The starting design is a 65-residue minibinder modelled against a Bacillota protein containing a tRNA nuclease CdiA C-terminal domain.

Target: MVILKEKGYVDITTKSLKNKKYGVASVIDAKYFYDGKYKYYVDGKGVVLDYSSKEKEVAKWLANLFGETVYMLPRINYPEGIKTADYFFKNECWDLKTIKGKSRQVLYHAIYKNKTQSNNFIFDIVSNDLNIEKLNSQVQNLYNRKDTKFLQKIILRKENNIFIYKRK

Starting design: MRFTPDERRLAARARRAARRSGEPLRDPEFAGARRRVVVASSGPDPDAPYRLIIFVSPDDEDDDD

Predicted structure:
Amino acid sequence: MVILKEKGYVDITTKSLKNKKYGVASVIDAKYFYDGKYKYYVDGKGVVLDYSSKEKEVAKWLANLFGETVYMLPRINYPEGIKTADYFFKNECWDLKTIKGKSRQVLYHAIYKNKTQSNNFIFDIVSNDLNIEKLNSQVQNLYNRKDTKFLQKIILRKENNIFIYKRK
Amino acid sequence: MRFTPDERRLAARARRAARRSGEPLRDPEFAGARRRVVVASSGPDPDAPYRLIIFVSPDDEDDDD
């Protein structure tokens, strides 16, 4: 779903990238969320842009690393029951999951309820107890499980290192 | 960017697996505009239902495999 790609908006993002303004990639507050049928414009009441400092920091890191714009997406309070991802990035929705625990199922528990919000996840690993071998094992399980079949892409950040997983 | 020893071992295994399977060593979606080398592979398990992509800087590009 492309929330900023509409008849009136589609050329702005692409034109900016093709104008060779590398380093101009930024974090932008989205004006609305488009779910493929309706636009939900930010109004401070029913549709609210209220992200955390961690969500903003990760967005800046992504934008800088890839030279591409990251959009901060709003939360929809009204109508009820509409879930939104945290970001629109690379023409897809992404959810940030900050991983503080160390259980063998911590990645699974972070995402298994999220299939309606996003198929793509950013895991920010802040636990010192999860080395990459343990994390890779948990990721393998996520791709093999039926109840996480919605999972497409993972961007995993650990101590400023990046590991990316993509479903074949 | 500095890998831990475990991370270096994973990157080396993924690179070797990619070379054996003929998978591309670069992923066009995540190659980015930065001067980082992207290694794309199926990870240590070529039958895995996913690709693992690891960013390696030019200074850390490893030829020991």

The binder's second strand pairs with the target strand around I164 and K166. Its first helix rests on target I132 and F163, while a loop sets binder F30 against target F66 and binder E29 beside target K153. All structures and outcomes here are computed, and none has been checked by experiment. Each round edits the best design so far, called the parent sequence.

## Round 1: L10V, A48Y, Y50V

Binder L10 touches target I132 and F163, A48's backbone bonds to target K168, and Y50 lies against target Q140, Y143 and Y165. Does binding survive these edits intact?

Prediction: No, it weakens. V50 keeps its neighbours, but V10 loses target F163, and Y48 trades its backbone bond for contact with target Q140. Either loss could contribute.

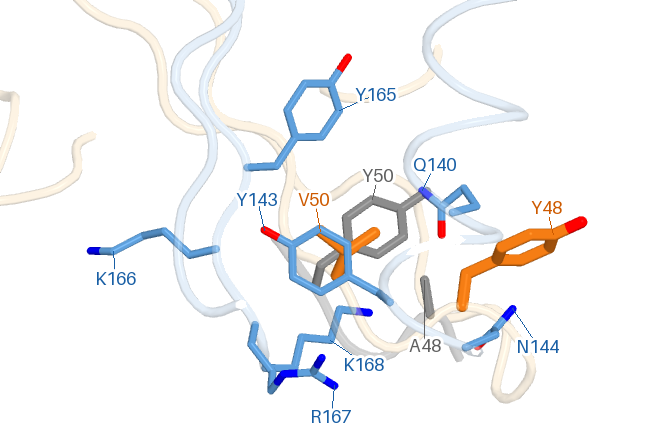
Y50V and A48Y near target Q140, Y143 and K168, with old side chains gray, new ones orange and target residues blue. Only one of the repeated predictions is pictured each time, with dashes for its possible hydrogen bonds; the text goes by what most predictions agree on, which may be fewer bonds.

## Round 2: S57P

Binder S57, in a loop after the second strand, has no lasting target contact. Is binding gained or reduced with S57P?

Prediction: Gained, and the edit carries forward. P57 only grazes target N161, but binder F55 gains a backbone bond to target I162. Proline's rigidity may steady the strand's end.

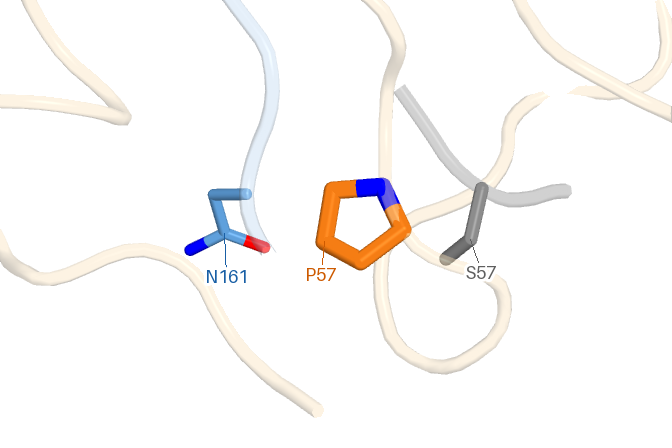
S57P near target N161, with the old binder overlaid on the new pose.

## Round 3: I53Y

Binder I53 bonds to target I164's backbone, and its side chain meets target I164 and K166. True or false: the I53Y variant binds less tightly than the parent sequence.

Prediction: True. Tyrosine keeps the backbone bond but loses the packing against target I164, which probably suits a compact hydrophobic neighbour.

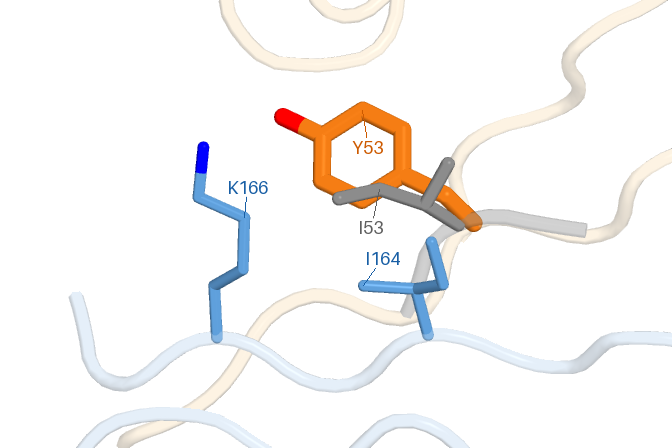
I53Y beside target I164 and K166.

## Round 4: R36A, Y50I, L52M

Binder R36 has no regular partner, Y50 hydrogen-bonds to target Q140, and both Y50 and L52 touch target Y165. Would swapping the parent sequence for this variant improve our hit?

Prediction: No, a setback. I50 and M52 preserve the packing, but isoleucine cannot make tyrosine's hydrogen bond. That may matter, though no edit is isolated.

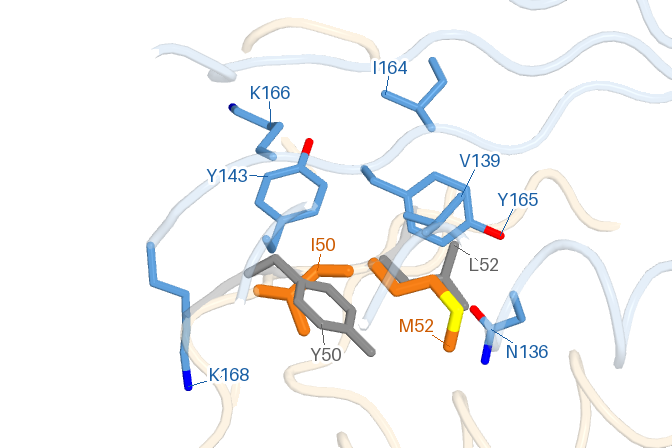
Y50I and L52M near target N136, Y143 and Y165.

## Round 5: D6L

In the first helix, binder D6 hydrogen-bonds to target N131 and touches target E133. Is D6L expected to keep, gain or lose binding?

Prediction: Likely to lose a great deal. Leucine only brushes the target, and binder R2 and E7 lose their bonds to target N161. Aspartate's polar contact may hold this end in position.

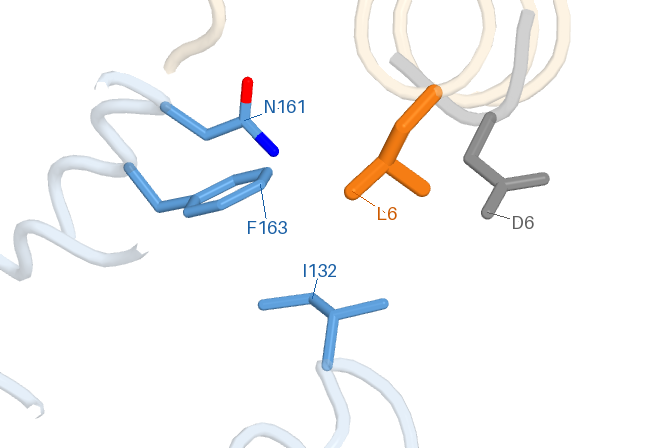
D6L near target I132, N161 and F163, with the old binder overlaid on the new pose.

## Round 6: F3L, L10Y, I53Q

Binder F3 touches target N161, L10 meets target I132 and F163, and I53 meets target I164 and K166. What's the binding verdict?

Prediction: Unfavorable, with much weaker binding. L3 keeps its contact, Y10 exchanges target F163 for N136, and Q53 retains only its backbone bond. Lost hydrophobic packing is a plausible cause.

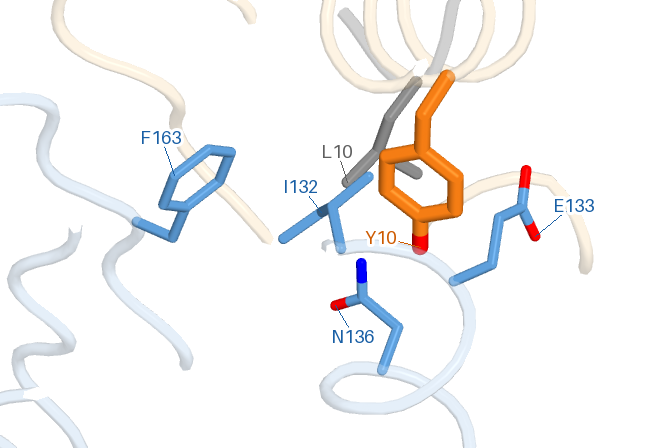
L10Y among target I132, N136 and F163.

## Round 7: D6L, P49V, Y50Q

Binder D6 bonds to target N131, P49 touches target Y143 and pairs with K168's backbone, and Y50 lies against target Q140, Y143 and Y165. Does binding survive these edits intact?

Prediction: No, it weakens sharply, and the binder cannot be placed reliably. D6L is costly alone, so the other edits' effects remain unknown.

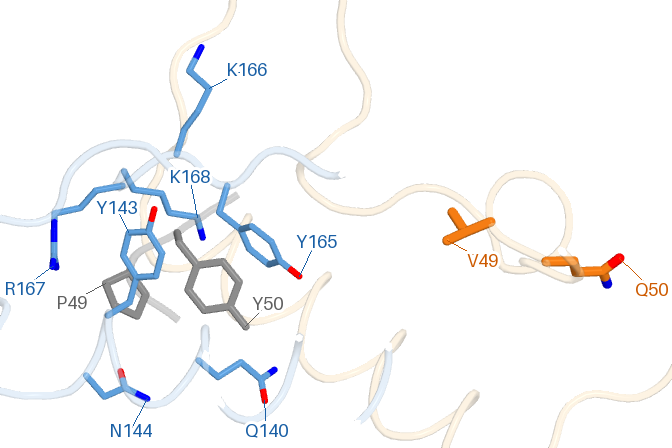
Y50Q and P49V near target Y143, Y165 and K168, with the variant overlaid on the earlier design's pose.

## Round 8: F30G, P44E, F55L

Binder F30 and F55 both touch target F66 and I164, while P44 has no stable contact. Is binding gained or reduced?

Prediction: Greatly reduced, with too uncertain a pose to read new contacts. Removing both rings may strip the cover from a hydrophobic patch, but this round cannot apportion blame.

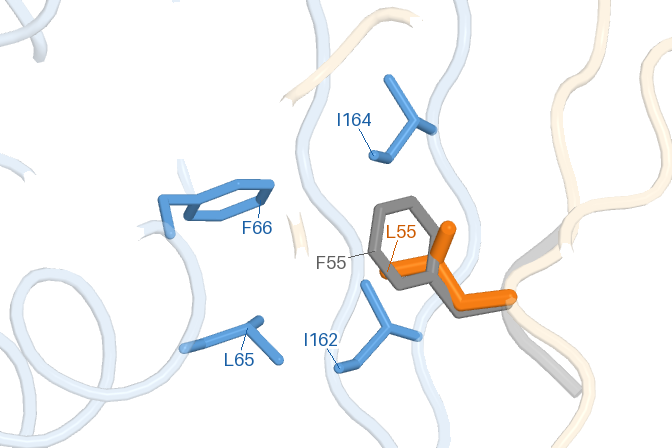
F55L near target L65, F66, I162 and I164.

## Round 9: R2L

Binder R2 bonds to target N161 through its backbone. True or false: the R2L variant binds less tightly than the parent sequence.

Prediction: False; binding is roughly equal. Leucine makes the same backbone bond, so the side chain seems to matter little. The parent sequence stays.

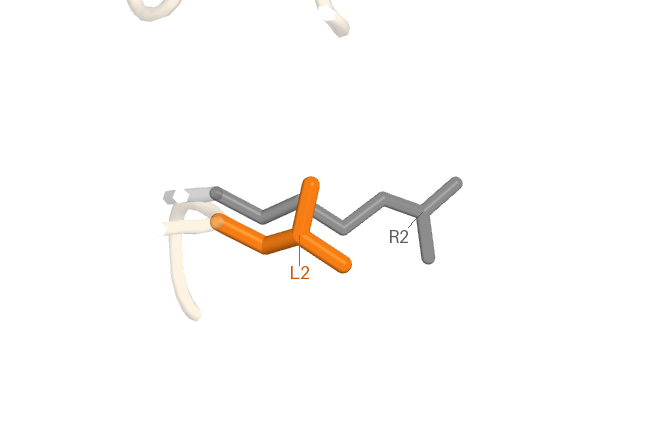
R2L, with no target residue close enough to draw.

## Round 10: G32N

Binder G32 sits in the loop after F30, without a consistent target contact. Would swapping the parent sequence for the G32N variant improve our hit?

Prediction: Yes, an improvement, and it carries forward. Asparagine hydrogen-bonds to target E68, K90 and the backbone of F66. Its amide can both donate and accept, which probably suits this polar rim.

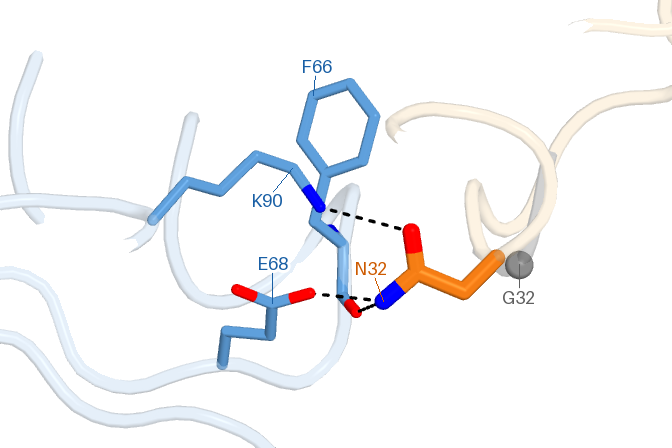
G32N beside target F66, E68 and K90.

## Round 11: R51E

Binder R51 pairs with target K166's backbone and touches target K168. Is R51E expected to keep, gain or lose binding?

Prediction: Likely to lose it heavily. Glutamate keeps both contacts and might seem a natural partner for lysines. Binder D27 loses its packing against target K166, but the contacts hardly explain so large a drop.

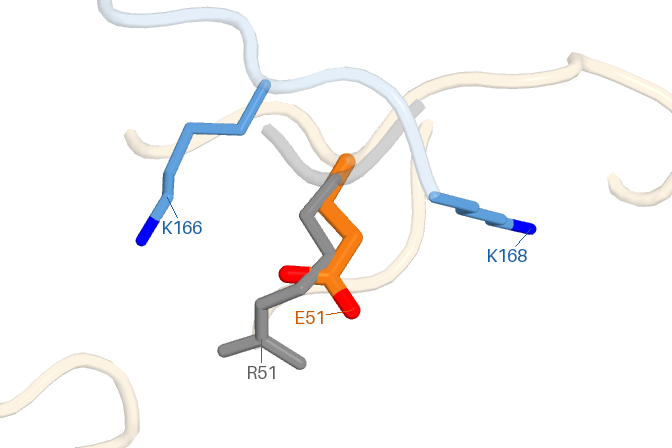
R51E beside target K166 and K168.

## Round 12: L10I

Binder L10 rests against target I132 and F163. What's the binding verdict on L10I?

Prediction: Unfavorable, with weaker binding. Isoleucine touches target I132 and E133 but misses F163, as valine and tyrosine do in their variants. Reaching that ring appears to matter more than hydrophobicity alone.

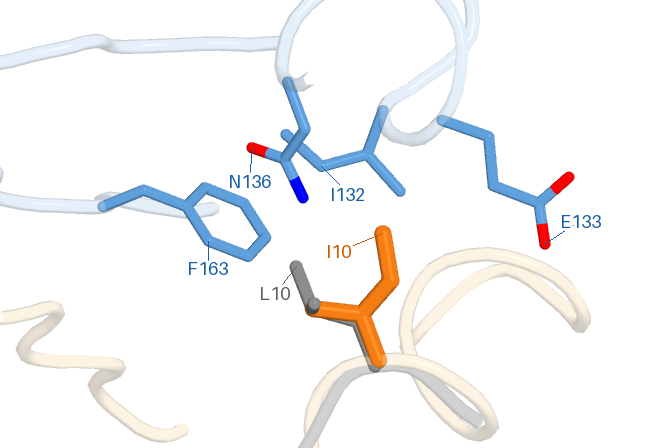
L10I among target I132, E133 and F163.

## Round 13: L10F, A11V, S42G

Binder L10 touches target I132 and F163, A11 has no lasting partner, and S42 hydrogen-bonds to target K168. Does binding survive these edits intact?

Prediction: Yes, and it improves, so all three carry forward. F10 spans target I132, N136 and F163, V11 grazes F163, and G42 gives up its side-chain bond. Fuller packing may explain the gain, but the edits share the credit.

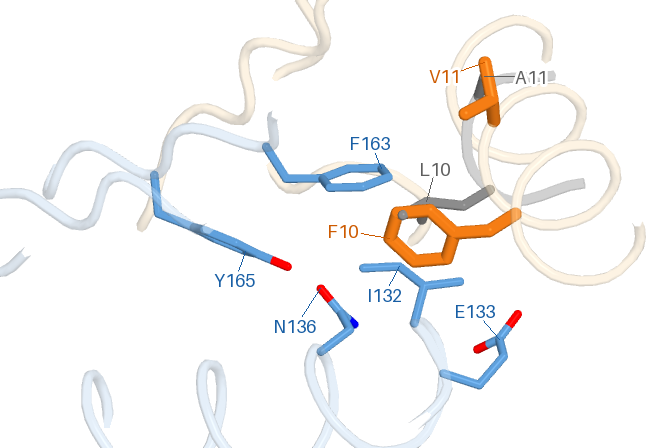
L10F and A11V near target I132, N136 and F163.

## Round 14: F3L, S41A, P46D

Binder F3 touches target N161, while S41 and the backbone of P46 hydrogen-bond to target K168. Is binding gained or reduced?

Prediction: Reduced. L3 keeps its contact, but A41 and D46 both let go of target K168. A new salt bridge from binder E23 to that lysine apparently does not compensate.

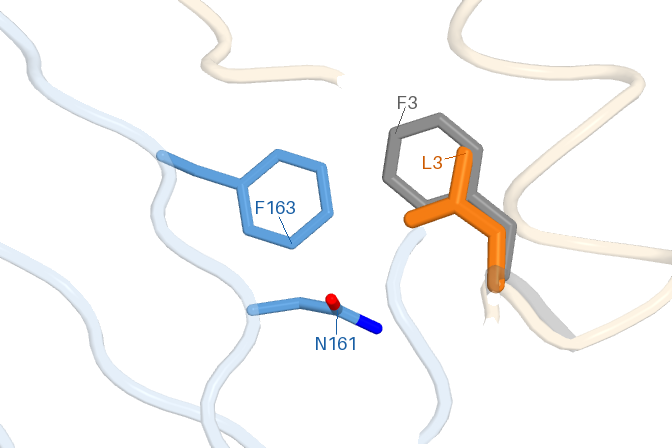
F3L near target N161 and F163.

## Round 15: E29M

Binder E29 forms salt bridges with target K153 and K166, though it also lies near the like-charged target E92. True or false: the E29M variant binds less tightly than the parent sequence.

Prediction: True. Methionine adds packing against target F66, K90 and W94 but forfeits the salt bridges, and binder F30 loses contact with the latter two. Charge pairing seems worth more here.

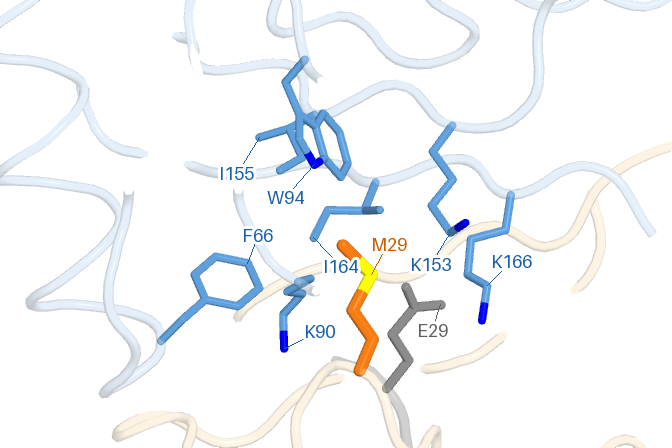
E29M near target W94, K153 and K166.

## Round 16: F55L

Binder F55 touches target L65, F66, I162 and I164. Would swapping the parent sequence for the F55L variant improve our hit?

Prediction: No, it's a lateral change and is not kept. Leucine retains target L65, I162 and the backbone bond to I162, which seems sufficient. This shifts suspicion in round 8 toward F30G or P44E, although the parent sequence differs.

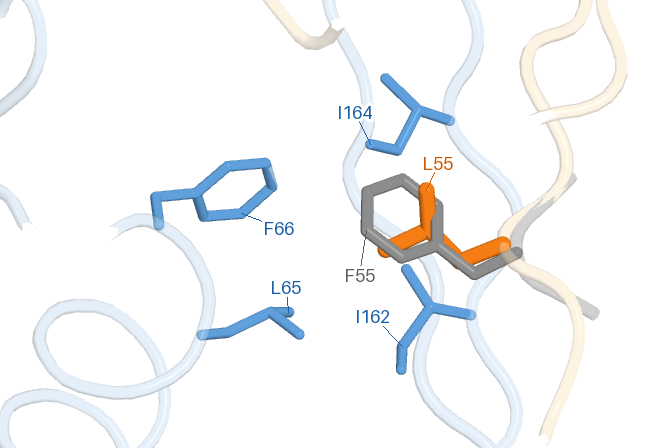
F55L among target L65, F66, I162 and I164.

## Round 17: F30K

Binder F30 nestles among target F66, K90, W94, K153, I164 and K166. Is F30K expected to keep, gain or lose binding?

Prediction: Likely to lose a great deal. Lysine merely skims target F66, and neighbouring binder contacts loosen. A positive charge probably fits poorly in a hydrophobic site ringed by lysines.

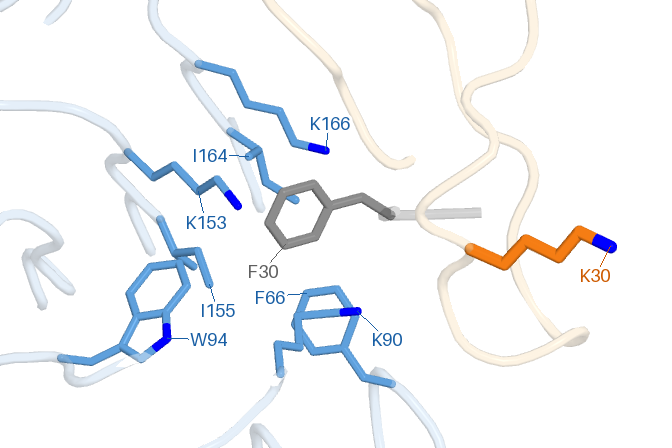
F30K near target F66, W94, K153 and I164.

## What the target wants

The best design comes from round 13 and carries L10F, A11V, G32N, S42G and S57P. It is predicted to bind far better than the starting design, with a confidently modelled interface.

Final design: MRFTPDERRFVARARRAARRSGEPLRDPEFANARRRVVVASGGPDPDAPYRLIIFVPPDDEDDDD

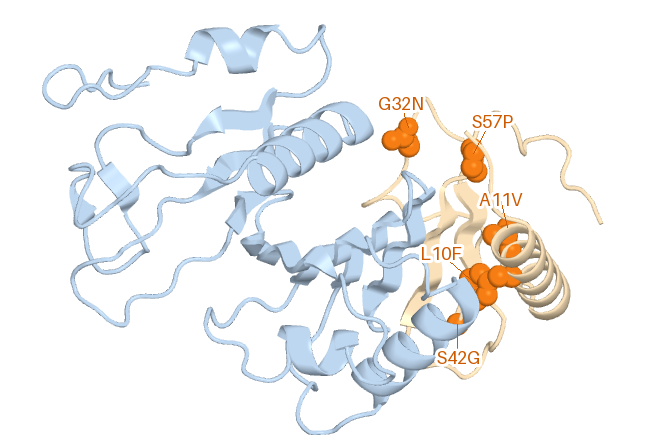
The final complex, with the target pale blue, the binder pale orange and side chains that differ from the start as orange spheres.

The predictions favor backbone pairing along target I162 to K168, with compact isoleucine at binder position 53 and proline at 57. They favor phenylalanine at 30 against target F66 and W94, and leucine or phenylalanine at 10 to reach target F163. Binder position 55 accepts either residue, and position 2 tolerates leucine.

Around this core, they favor binder D6 facing target N131, E29 facing target K153 and K166, and N32 at the polar rim, where its partners shift between models. Evidence for keeping binder Y50 and the bonds to target K168 comes only from combined edits.

They disfavor leucine at binder position 6, isoleucine at 10, methionine at 29, lysine at 30, glutamate at 51 and tyrosine at 53.